# Shaping a nanobody against the Rv2175c wHTH domain

An arginine stands midway along a short β-strand of the target, a long, positively charged side chain between a valine and a phenylalanine. The target is the Actinomycetes DNA-binding protein Rv2175c wHTH domain-containing protein, or possibly one domain of it, and the binder is a nanobody. All structures and binding effects described here are predicted by computation, not measured.

Target sequence: MSETTGQVRFLRVAAVATRIGASESKVRIMIRKKLIAAERDGERGMYLVPETECDRYLADRRARSAA

Starting nanobody: QVQLQESGGGLVQTGGSLRLSCKASGRTSSILTMAWSRQAPGKQREFVASIDWRSGSTYYSGSVKGRFTVSRDNAKETVYLQMNDLKPEDSAVYYCAAIAQPAGLPSDILDLYWGRGTQVTVSS

In silico complex, binder last:
């Protein structure tokens, strides 16, 4: 697993906001509260959210509203 | 797509030096940043150094600043990590990574690629 090459797509906060239908400020709050997982790019602190994490969040949100 | 191949790892004594190389191939024109990270057994992967592909600006983690230097050779599409004054705690698998902006997509969408890694072992 750790020896394989790979690729993953990341979204910056602006793209996350568009994808999930929220403001950029709201997205940053959600990341700080651990509602959406994000990586930081080194020590500079730019948030990078995996595309699959946005999909997970939307799926979880849909499941909660159906209940 | 971008493919990355690391080389230059090996066994070295404390205080020694190594130079790692990372050759990029494929759609390299989309690359924004190249980076090095490392992972020792039982530890989380950590950032080591990065270089902005166009500007050449470099960034380093505190643990390697002053000892490691990242550089690039534009003609060879290769990034180097010069590691000096090596310590046993520098022992790890070193990974090369590239951050690329795919053509035809918004600038807020990025692809991260990484290679297989190269082992660096520093003996006391």
């Amino acid at each position: 697993m750790s020896e394989t090459t790979g690729q993953v797509r990341f979204l910056r906060v602006a793209a996350v906001a568009t994808r999930i239908g929220a403001s950029e400020s709201k997205v940053r709050i959600m990341i700080r509260k651990k509602l959406i997982a994000a990586e930081r790019d080194g020590e500079r602190g730019m948030y990078l959210v995996p595309e699959t994490e946005c999909d997970r969040y939307l799926a979880d949100r849909r499941a909660r509203s159906a209940a | 797509q971008v493919q990355l191949q690391e080389s230059g790892g090996g066994l070295v004594q404390t205080g020694g030096s190594l130079r790692l190389s990372c050759k990029a191939s494929g759609r390299t024109s989309s690359i924004l940043t190249m980076a090095w990270s490392r992972q020792a057994p039982g530890k989380q992967r950590e950032f080591v150094a990065s270089i902005d592909w166009r500007s050449g600006s470099t960034y380093y983690s505190g643990s390697v600043k002053g000892r490691f230097t990242v550089s690039r050779d534009n003609a060879k599409e290769t990034v180097y990590l010069q590691m000096n004054d090596l310590k046993p705690e520098d022992s790890a698998v070193y990974y090369c990574a590239a951050i690329a902006q795919p053509a035809g997509l918004p600038s807020d969408i990025l692809d991260l690629y990484w290679g297989r890694g190269t082992q660096v072992t520093v003996s006391s």

Numbering runs sequentially along each chain, without an antibody scheme. That arginine is the target's R9, and it forms a salt bridge with the binder's D111. Binder residues D108, L110 and L112 in CDR3, and W114 in the framework, make backbone hydrogen bonds with target R12, F10, V8 and G6 respectively, much as neighbouring strands pair in a sheet.

Each candidate mutates the incumbent, the best design so far, and its mutations are kept only if it beats that design.

## 1. L32->Y

L32->Y, in CDR1, leaves the modelled interaction about the same. The leucine has no consistent contact with the target, whereas the tyrosine reaches target R12 and hydrogen-bonds to it. An exposed polar contact must compete with water, which may be why this one earns nothing. L32 stays.

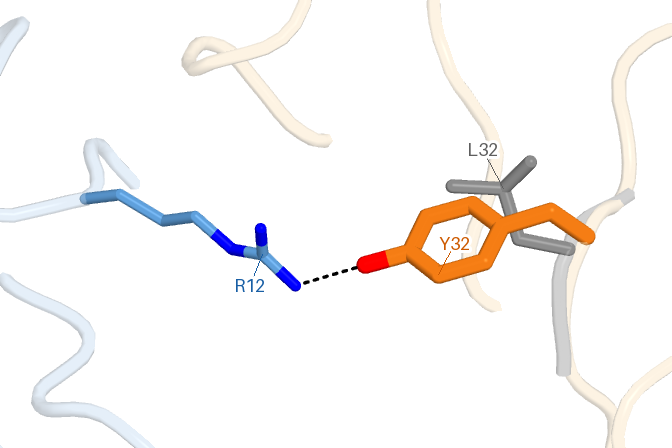
L32->Y near target R12, with the old side chain in gray, the new one in orange and the target in blue. These views use one predicted model apiece and draw its polar contacts as dashes; the text goes by what most predictions agree on, which may be fewer bonds.

## 2. L112->P

With L112->P in CDR3, the predicted effect is negative. The leucine pairs its backbone with target V8 and rests against V8 and F10, but the proline variant cannot be placed reliably on the target. Proline has no backbone NH and fits poorly within a β-strand, so it probably disrupts the pairing.

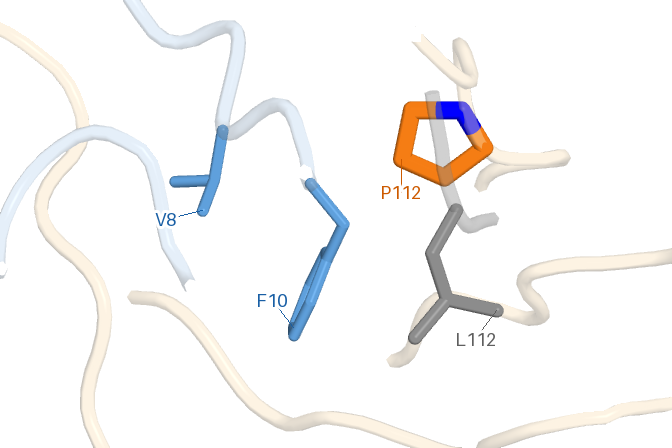
L112->P with target V8 and F10.

## 3. I99->Y

The CDR3 mutation I99->Y scores above the incumbent. Isoleucine only grazes target D41, while the longer aromatic side chain lies against target L48. Elsewhere, binder P102 settles against target R9 and binder L112 loses side-chain contact with target V8. The ring's reach to a nonpolar surface plausibly explains the gain, and Y99 is carried forward.

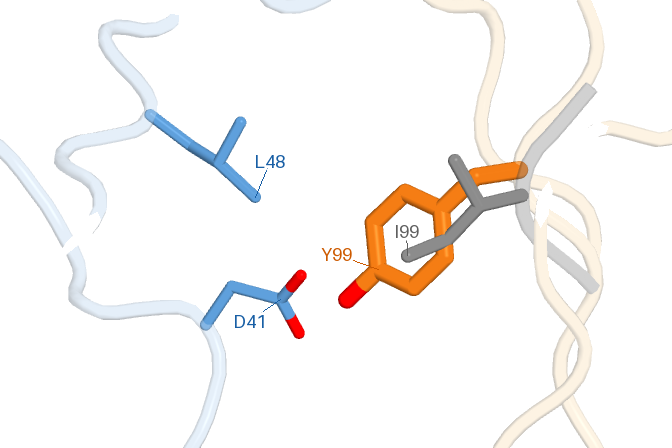
I99->Y with target D41 and L48.

## 4. L105->V, D108->N, D111->E

Together, L105->V, D108->N and D111->E in CDR3 make the modelled interaction much weaker. In the incumbent, L105 brushes target R9, D108 pairs with target R12 and touches A15, and D111 forms the salt bridge to R9. The variant has no dependable bound structure. Each swap looks conservative, and this candidate cannot show which does the harm.

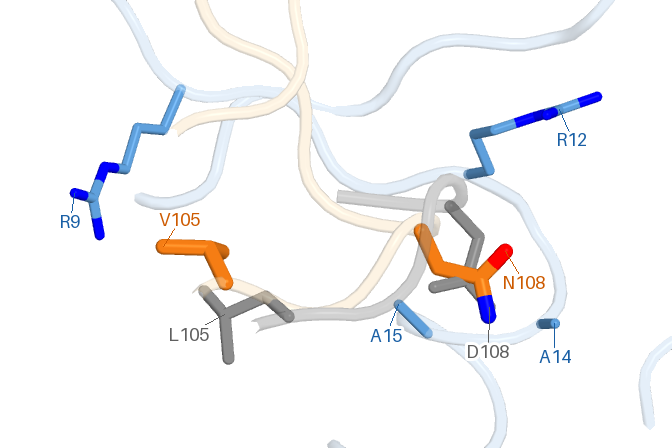
D108->N and L105->V with target R9, R12, A14 and A15.

## 5. S57->W, Y59->W, D108->G

S57->W and Y59->W in CDR2, with D108->G in CDR3, have a positive predicted effect. Position 57 makes no lasting contact before or after. Y59 hardly reaches target R44, but W59 lies against it and hydrogen-bonds to the backbone of target D41; an indole offers both a broad face and an NH donor.

G108 gives up contact with target A15 yet keeps the backbone bond to R12, and binder W114 loses its packing against target Q7 and V8. W59 is a plausible contributor, but no mutation is isolated. All three enter the incumbent.

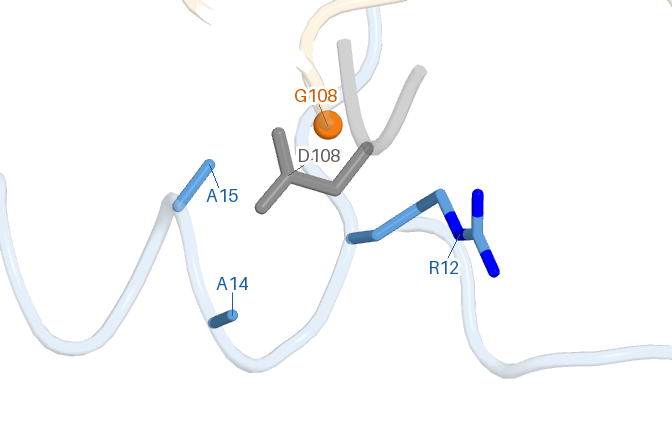
D108->G with target R12, A14 and A15.

## 6. D111->E

On its own, D111->E in CDR3 scores far below the incumbent. The salt bridge to target R9 survives and binder Y99 gains contact with target F10, but the aspartate's packing against target Q7 is gone. Charge is evidently not enough: the extra methylene probably spoils a close fit. This mutation may also account for candidate 4.

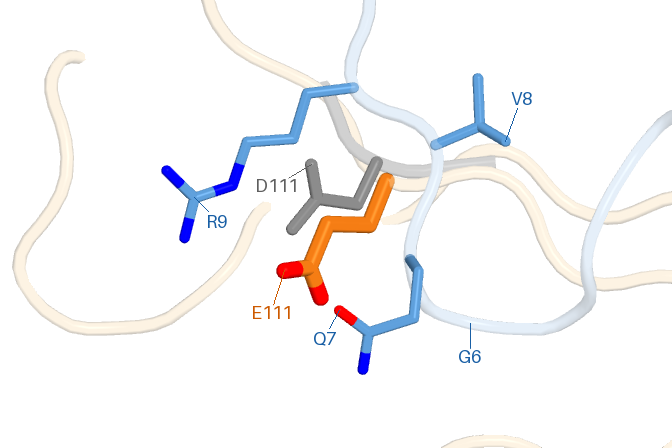
D111->E with target G6, Q7, V8 and R9.

## 7. L112->I

The modelled interaction gets weaker with L112->I in CDR3. Like leucine, isoleucine pairs with target V8 and touches F10, although framework residue F47 loses contact with target D41. Branching next to the backbone might shift the binder slightly, but the local contacts do not explain the result.

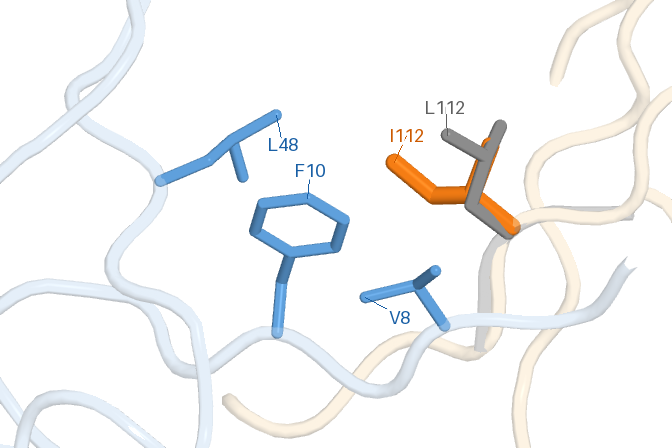
L112->I with target V8, F10 and L48.

## 8. L112->Y

L112->Y, at the same CDR3 position, scores level with the incumbent. Tyrosine keeps the backbone pairing and covers target V8 as well as F10. Binder W114 gains a hydrogen bond to the backbone of target T4 and contact with T5 and Q7, while binder F47 leaves target D41. There seems to be room for a ring, without a clear benefit, and L112 remains.

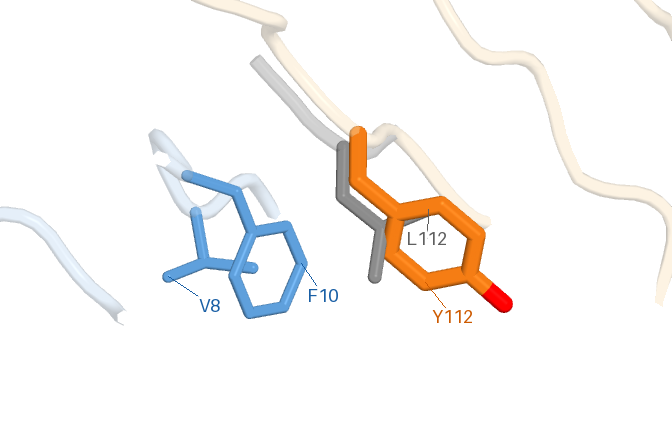
L112->Y with target V8 and F10.

## 9. P102->R

For P102->R in CDR3, the predicted effect is strongly negative. Proline sits against target R9, and without it no convincing complex emerges. Arginine would put a positive charge beside another, and it also removes a ring that may hold the loop in shape.

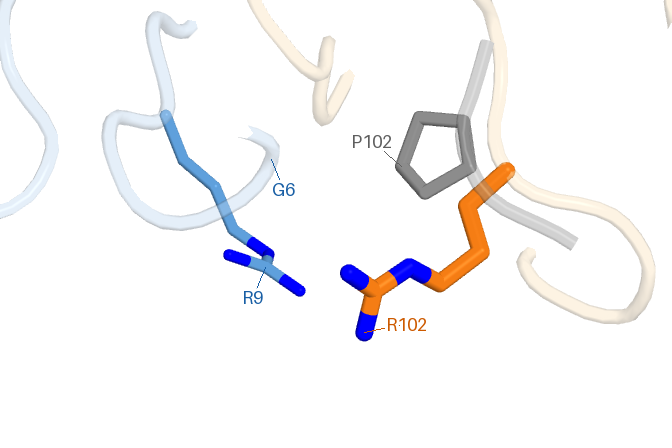
P102->R with target G6 and R9.

## 10. Y99->W, G108->I, L110->Y

Combining Y99->W, G108->I and L110->Y in CDR3 greatly weakens the modelled interaction. In the incumbent, Y99 hydrogen-bonds to target D41 and touches L48, G108 pairs with target R12, and L110 pairs with target F10 while leaning on R12. The variant's placement is uncertain. Every replacement is larger, so crowding is plausible, though no single mutation can be blamed.

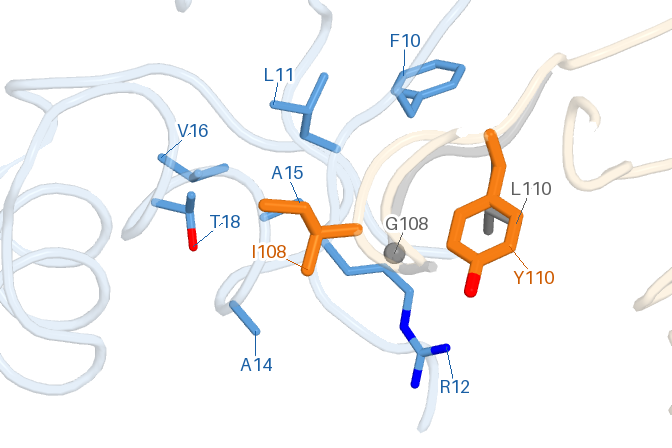
L110->Y and G108->I, laid onto the earlier design's pose, with target F10, L11, R12, A14, A15, V16 and T18.

## 11. T33->I

T33->I in CDR1 makes the modelled interaction stronger. Threonine has no regular partner on the target, whereas isoleucine meets target M46. Both are β-branched, so the swap probably preserves the local backbone while offering methionine a nonpolar surface. I33 joins the incumbent.

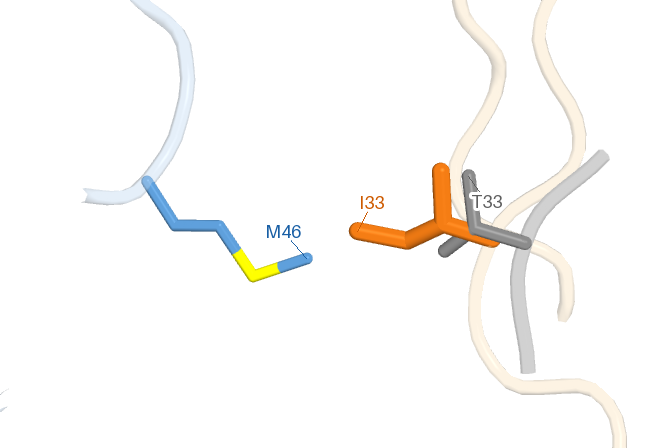
T33->I with target M46.

## 12. L32->Y

Applied to the current incumbent, L32->Y in CDR1 has a negative predicted effect. Where leucine makes no steady contact, tyrosine hydrogen-bonds to target R12 and lies against it, and binder L112 regains target V8. However, binder W59 and Y99 lose their hydrogen bonds to target D41, and binder L110 parts from target M46. A mutation that is neutral in candidate 1 now appears to cost contacts that the design has since acquired.

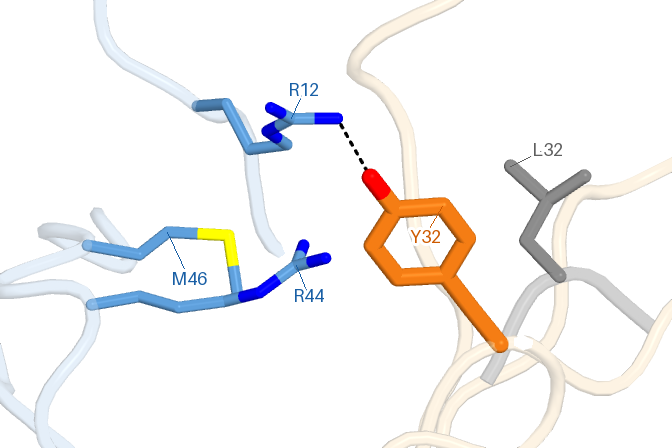
L32->Y with target R12, R44 and M46.

## 13. S50->N, L112->Y, Y113->L

A candidate with S50->N in CDR2 and L112->Y and Y113->L in CDR3 scores above the incumbent. Serine scarcely meets target D41, but the longer asparagine, whose amide suits an acidic partner, hydrogen-bonds to it. Y112 preserves the contacts with target V8 and F10. L113 still touches target Q7, though it loses the tyrosine's hydrogen bond there and its contact with G6.

Elsewhere, binder Y99 gains target F10, binder W114 packs against target G6 and Q7, and binder I33 slips away from target M46. L112->Y alone is neutral in an earlier background, which hints at the other mutations without separating them. All three are kept.

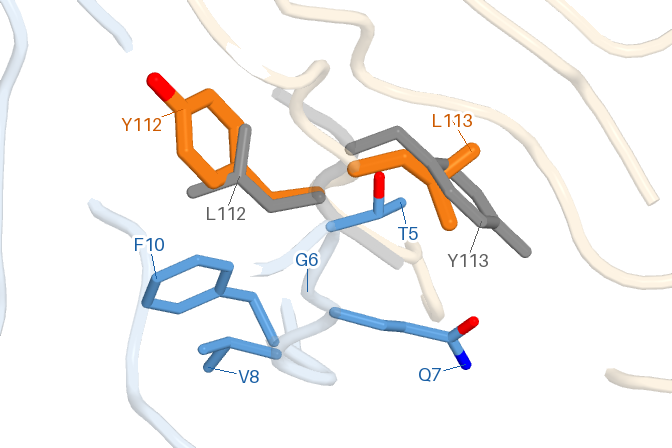
L112->Y and Y113->L with target T5, G6, Q7, V8 and F10.

## 14. P102->K

P102->K in CDR3 leaves the modelled interaction far weaker. Proline's contact with target R9 gives way to a complex that cannot be modelled with confidence. As with arginine, either the added positive charge or the lost ring could be responsible.

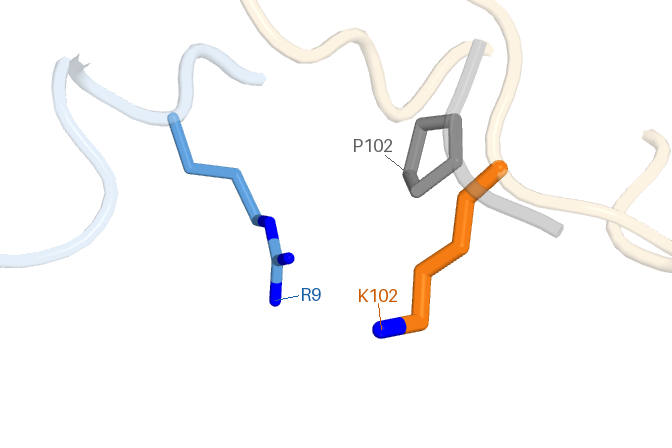
P102->K with target R9.

## 15. L110->G

The predicted effect of L110->G in CDR3 is sharply negative. The backbone bond to target F10 persists, but leucine's packing against target R12 and M46 disappears. Binder W59 and Y99 also lose their hydrogen bonds to target D41. Binder I109 gains target L11, and binder K65 moves away from the like-charged target R44, yet these do not compensate. The leucine seems to brace the interface between the target's strand and its D41–M46 loop.

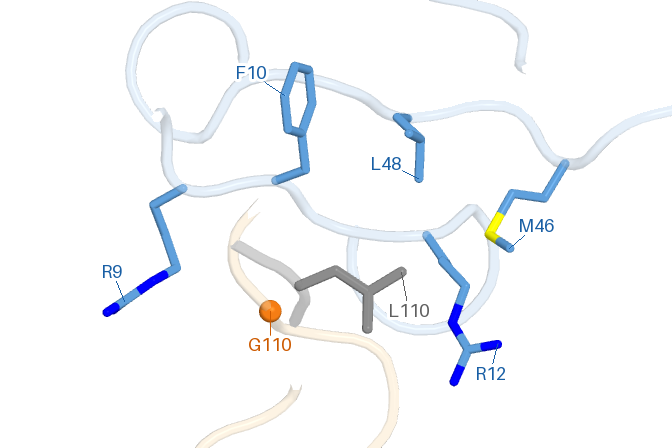
L110->G with target R9, F10, R12, M46 and L48.

## 16. N50->S, D111->N, Y112->M

With N50->S in CDR2 and D111->N and Y112->M in CDR3, the candidate scores far below the incumbent. No trustworthy binding arrangement is found. In the incumbent, N50 bonds to target D41, Y112 engages target V8 and F10, and D111 both hydrogen-bonds to target Q7 and forms the salt bridge with R9. Asparagine cannot make that salt bridge, so D111->N is a reasonable but unproven suspect.

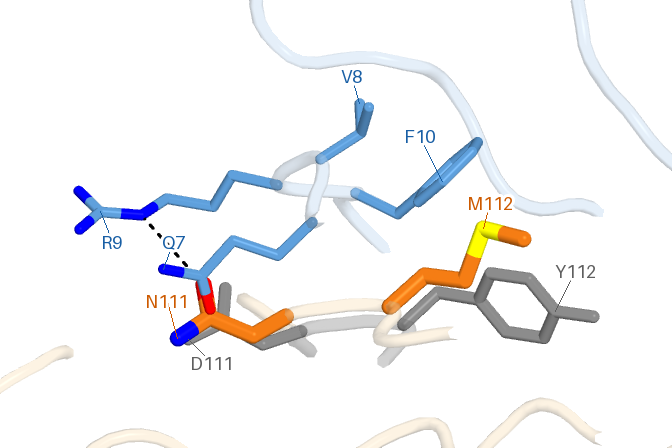
Y112->M and D111->N with target Q7, V8, R9 and F10.

## 17. I33->F, N50->S, G108->F

I33->F in CDR1, N50->S in CDR2 and G108->F in CDR3 weaken the modelled interaction considerably. F33 rests on target M46, which I33 now only skims. F108 keeps the backbone bond to target R12 and adds packing against R12, A14 and A15. Binder R45 gains a salt bridge to target E39, and binder K65 leaves target R44.

Against this, S50 loses the hydrogen bond to target D41, and binder L110 loses target M46. Those losses may outweigh the new contacts, but the mutations' separate effects are unknown.

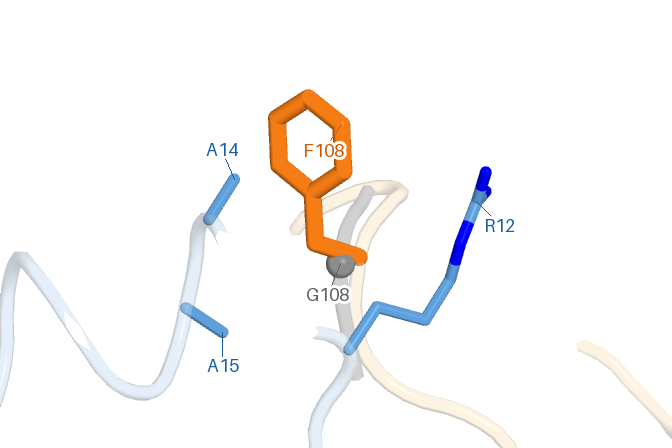
G108->F with target R12, A14 and A15.

## 18. Y99->V, D111->S, L113->F

Y99->V, D111->S and L113->F, all in CDR3, have a large negative predicted effect. The incumbent uses Y99 against target F10, L48 and D41, D111 against target Q7 and R9, and L113 against Q7. The variant finds no well-defined position. Valine lacks tyrosine's reach and hydroxyl, and serine lacks aspartate's charge, so several causes are plausible.

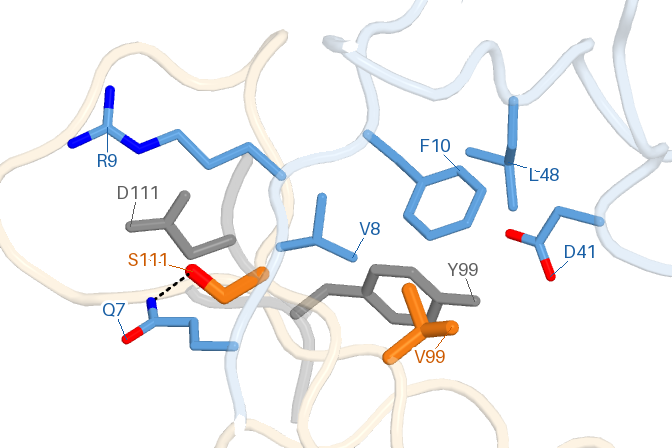
D111->S and Y99->V with target Q7, V8, R9, F10, D41 and L48.

## 19. P102->L

P102->L in CDR3 scores far below the incumbent. Proline's packing against target R9 is again replaced by an unreliable model of the complex. Leucine is uncharged, so repulsion cannot explain all the results at this position. Arginine, lysine and leucine are all longer and more flexible than proline, suggesting that its compact shape or backbone restraint is what matters.

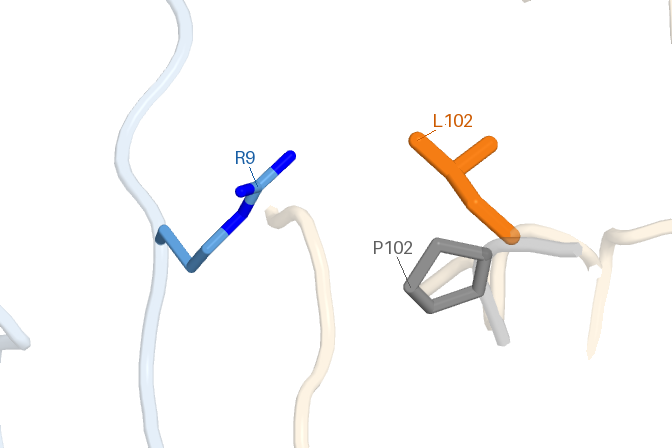
P102->L with target R9.

## The best design

Candidate 13 is the overall best, with a confidently modelled interface and a predicted interaction much stronger than the starting nanobody's. It carries T33->I, S50->N, S57->W, Y59->W, I99->Y, D108->G, L112->Y and Y113->L.

Final nanobody: QVQLQESGGGLVQTGGSLRLSCKASGRTSSILIMAWSRQAPGKQREFVANIDWRSGWTWYSGSVKGRFTVSRDNAKETVYLQMNDLKPEDSAVYYCAAYAQPAGLPSGILDYLWGRGTQVTVSS

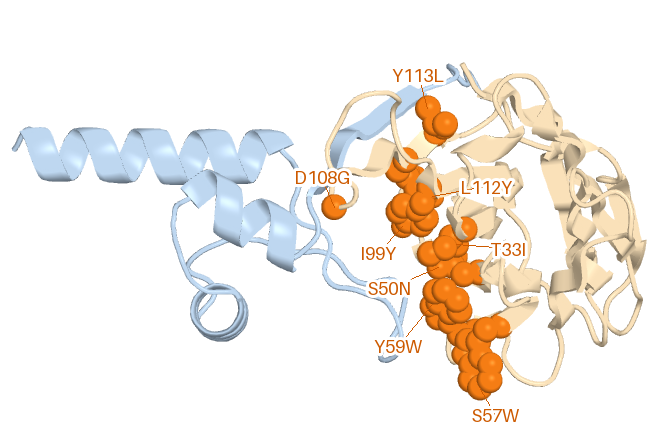
The final complex, with the target in pale blue, the binder in pale orange and side chains that differ from the start as orange spheres.

## What this target wants

The predictions favor a binder that pairs its backbone with the target from G6 to R12, using positions 108, 110, 112 and 114. Along that stretch they favor leucine at 110 against target R12 and M46, aspartate at 111 between target Q7 and R9, and leucine or tyrosine at 112 against target F10. Glycine suffices at 108, while proline at 102 is preferred beside target R9.

Around the target's D41–M46 loop, the predictions favor side chains that can pack or donate hydrogen bonds. Tyrosine at 99 reaches target D41, F10 and L48, and isoleucine at 33 helps when introduced, although its contact with target M46 later fades. Asparagine at 50 and tryptophan at 59 both bond to target D41, but their support comes only from combined mutations.

The predictions argue against replacing P102, lengthening D111, stripping the side chain from L110, or putting proline or isoleucine at 112. Removing the charge at 111 also looks risky, though it is never tested alone. Finally, they give no reward for extra contacts, such as tyrosine at 32, that come at the expense of the hydrogen bonds to target D41.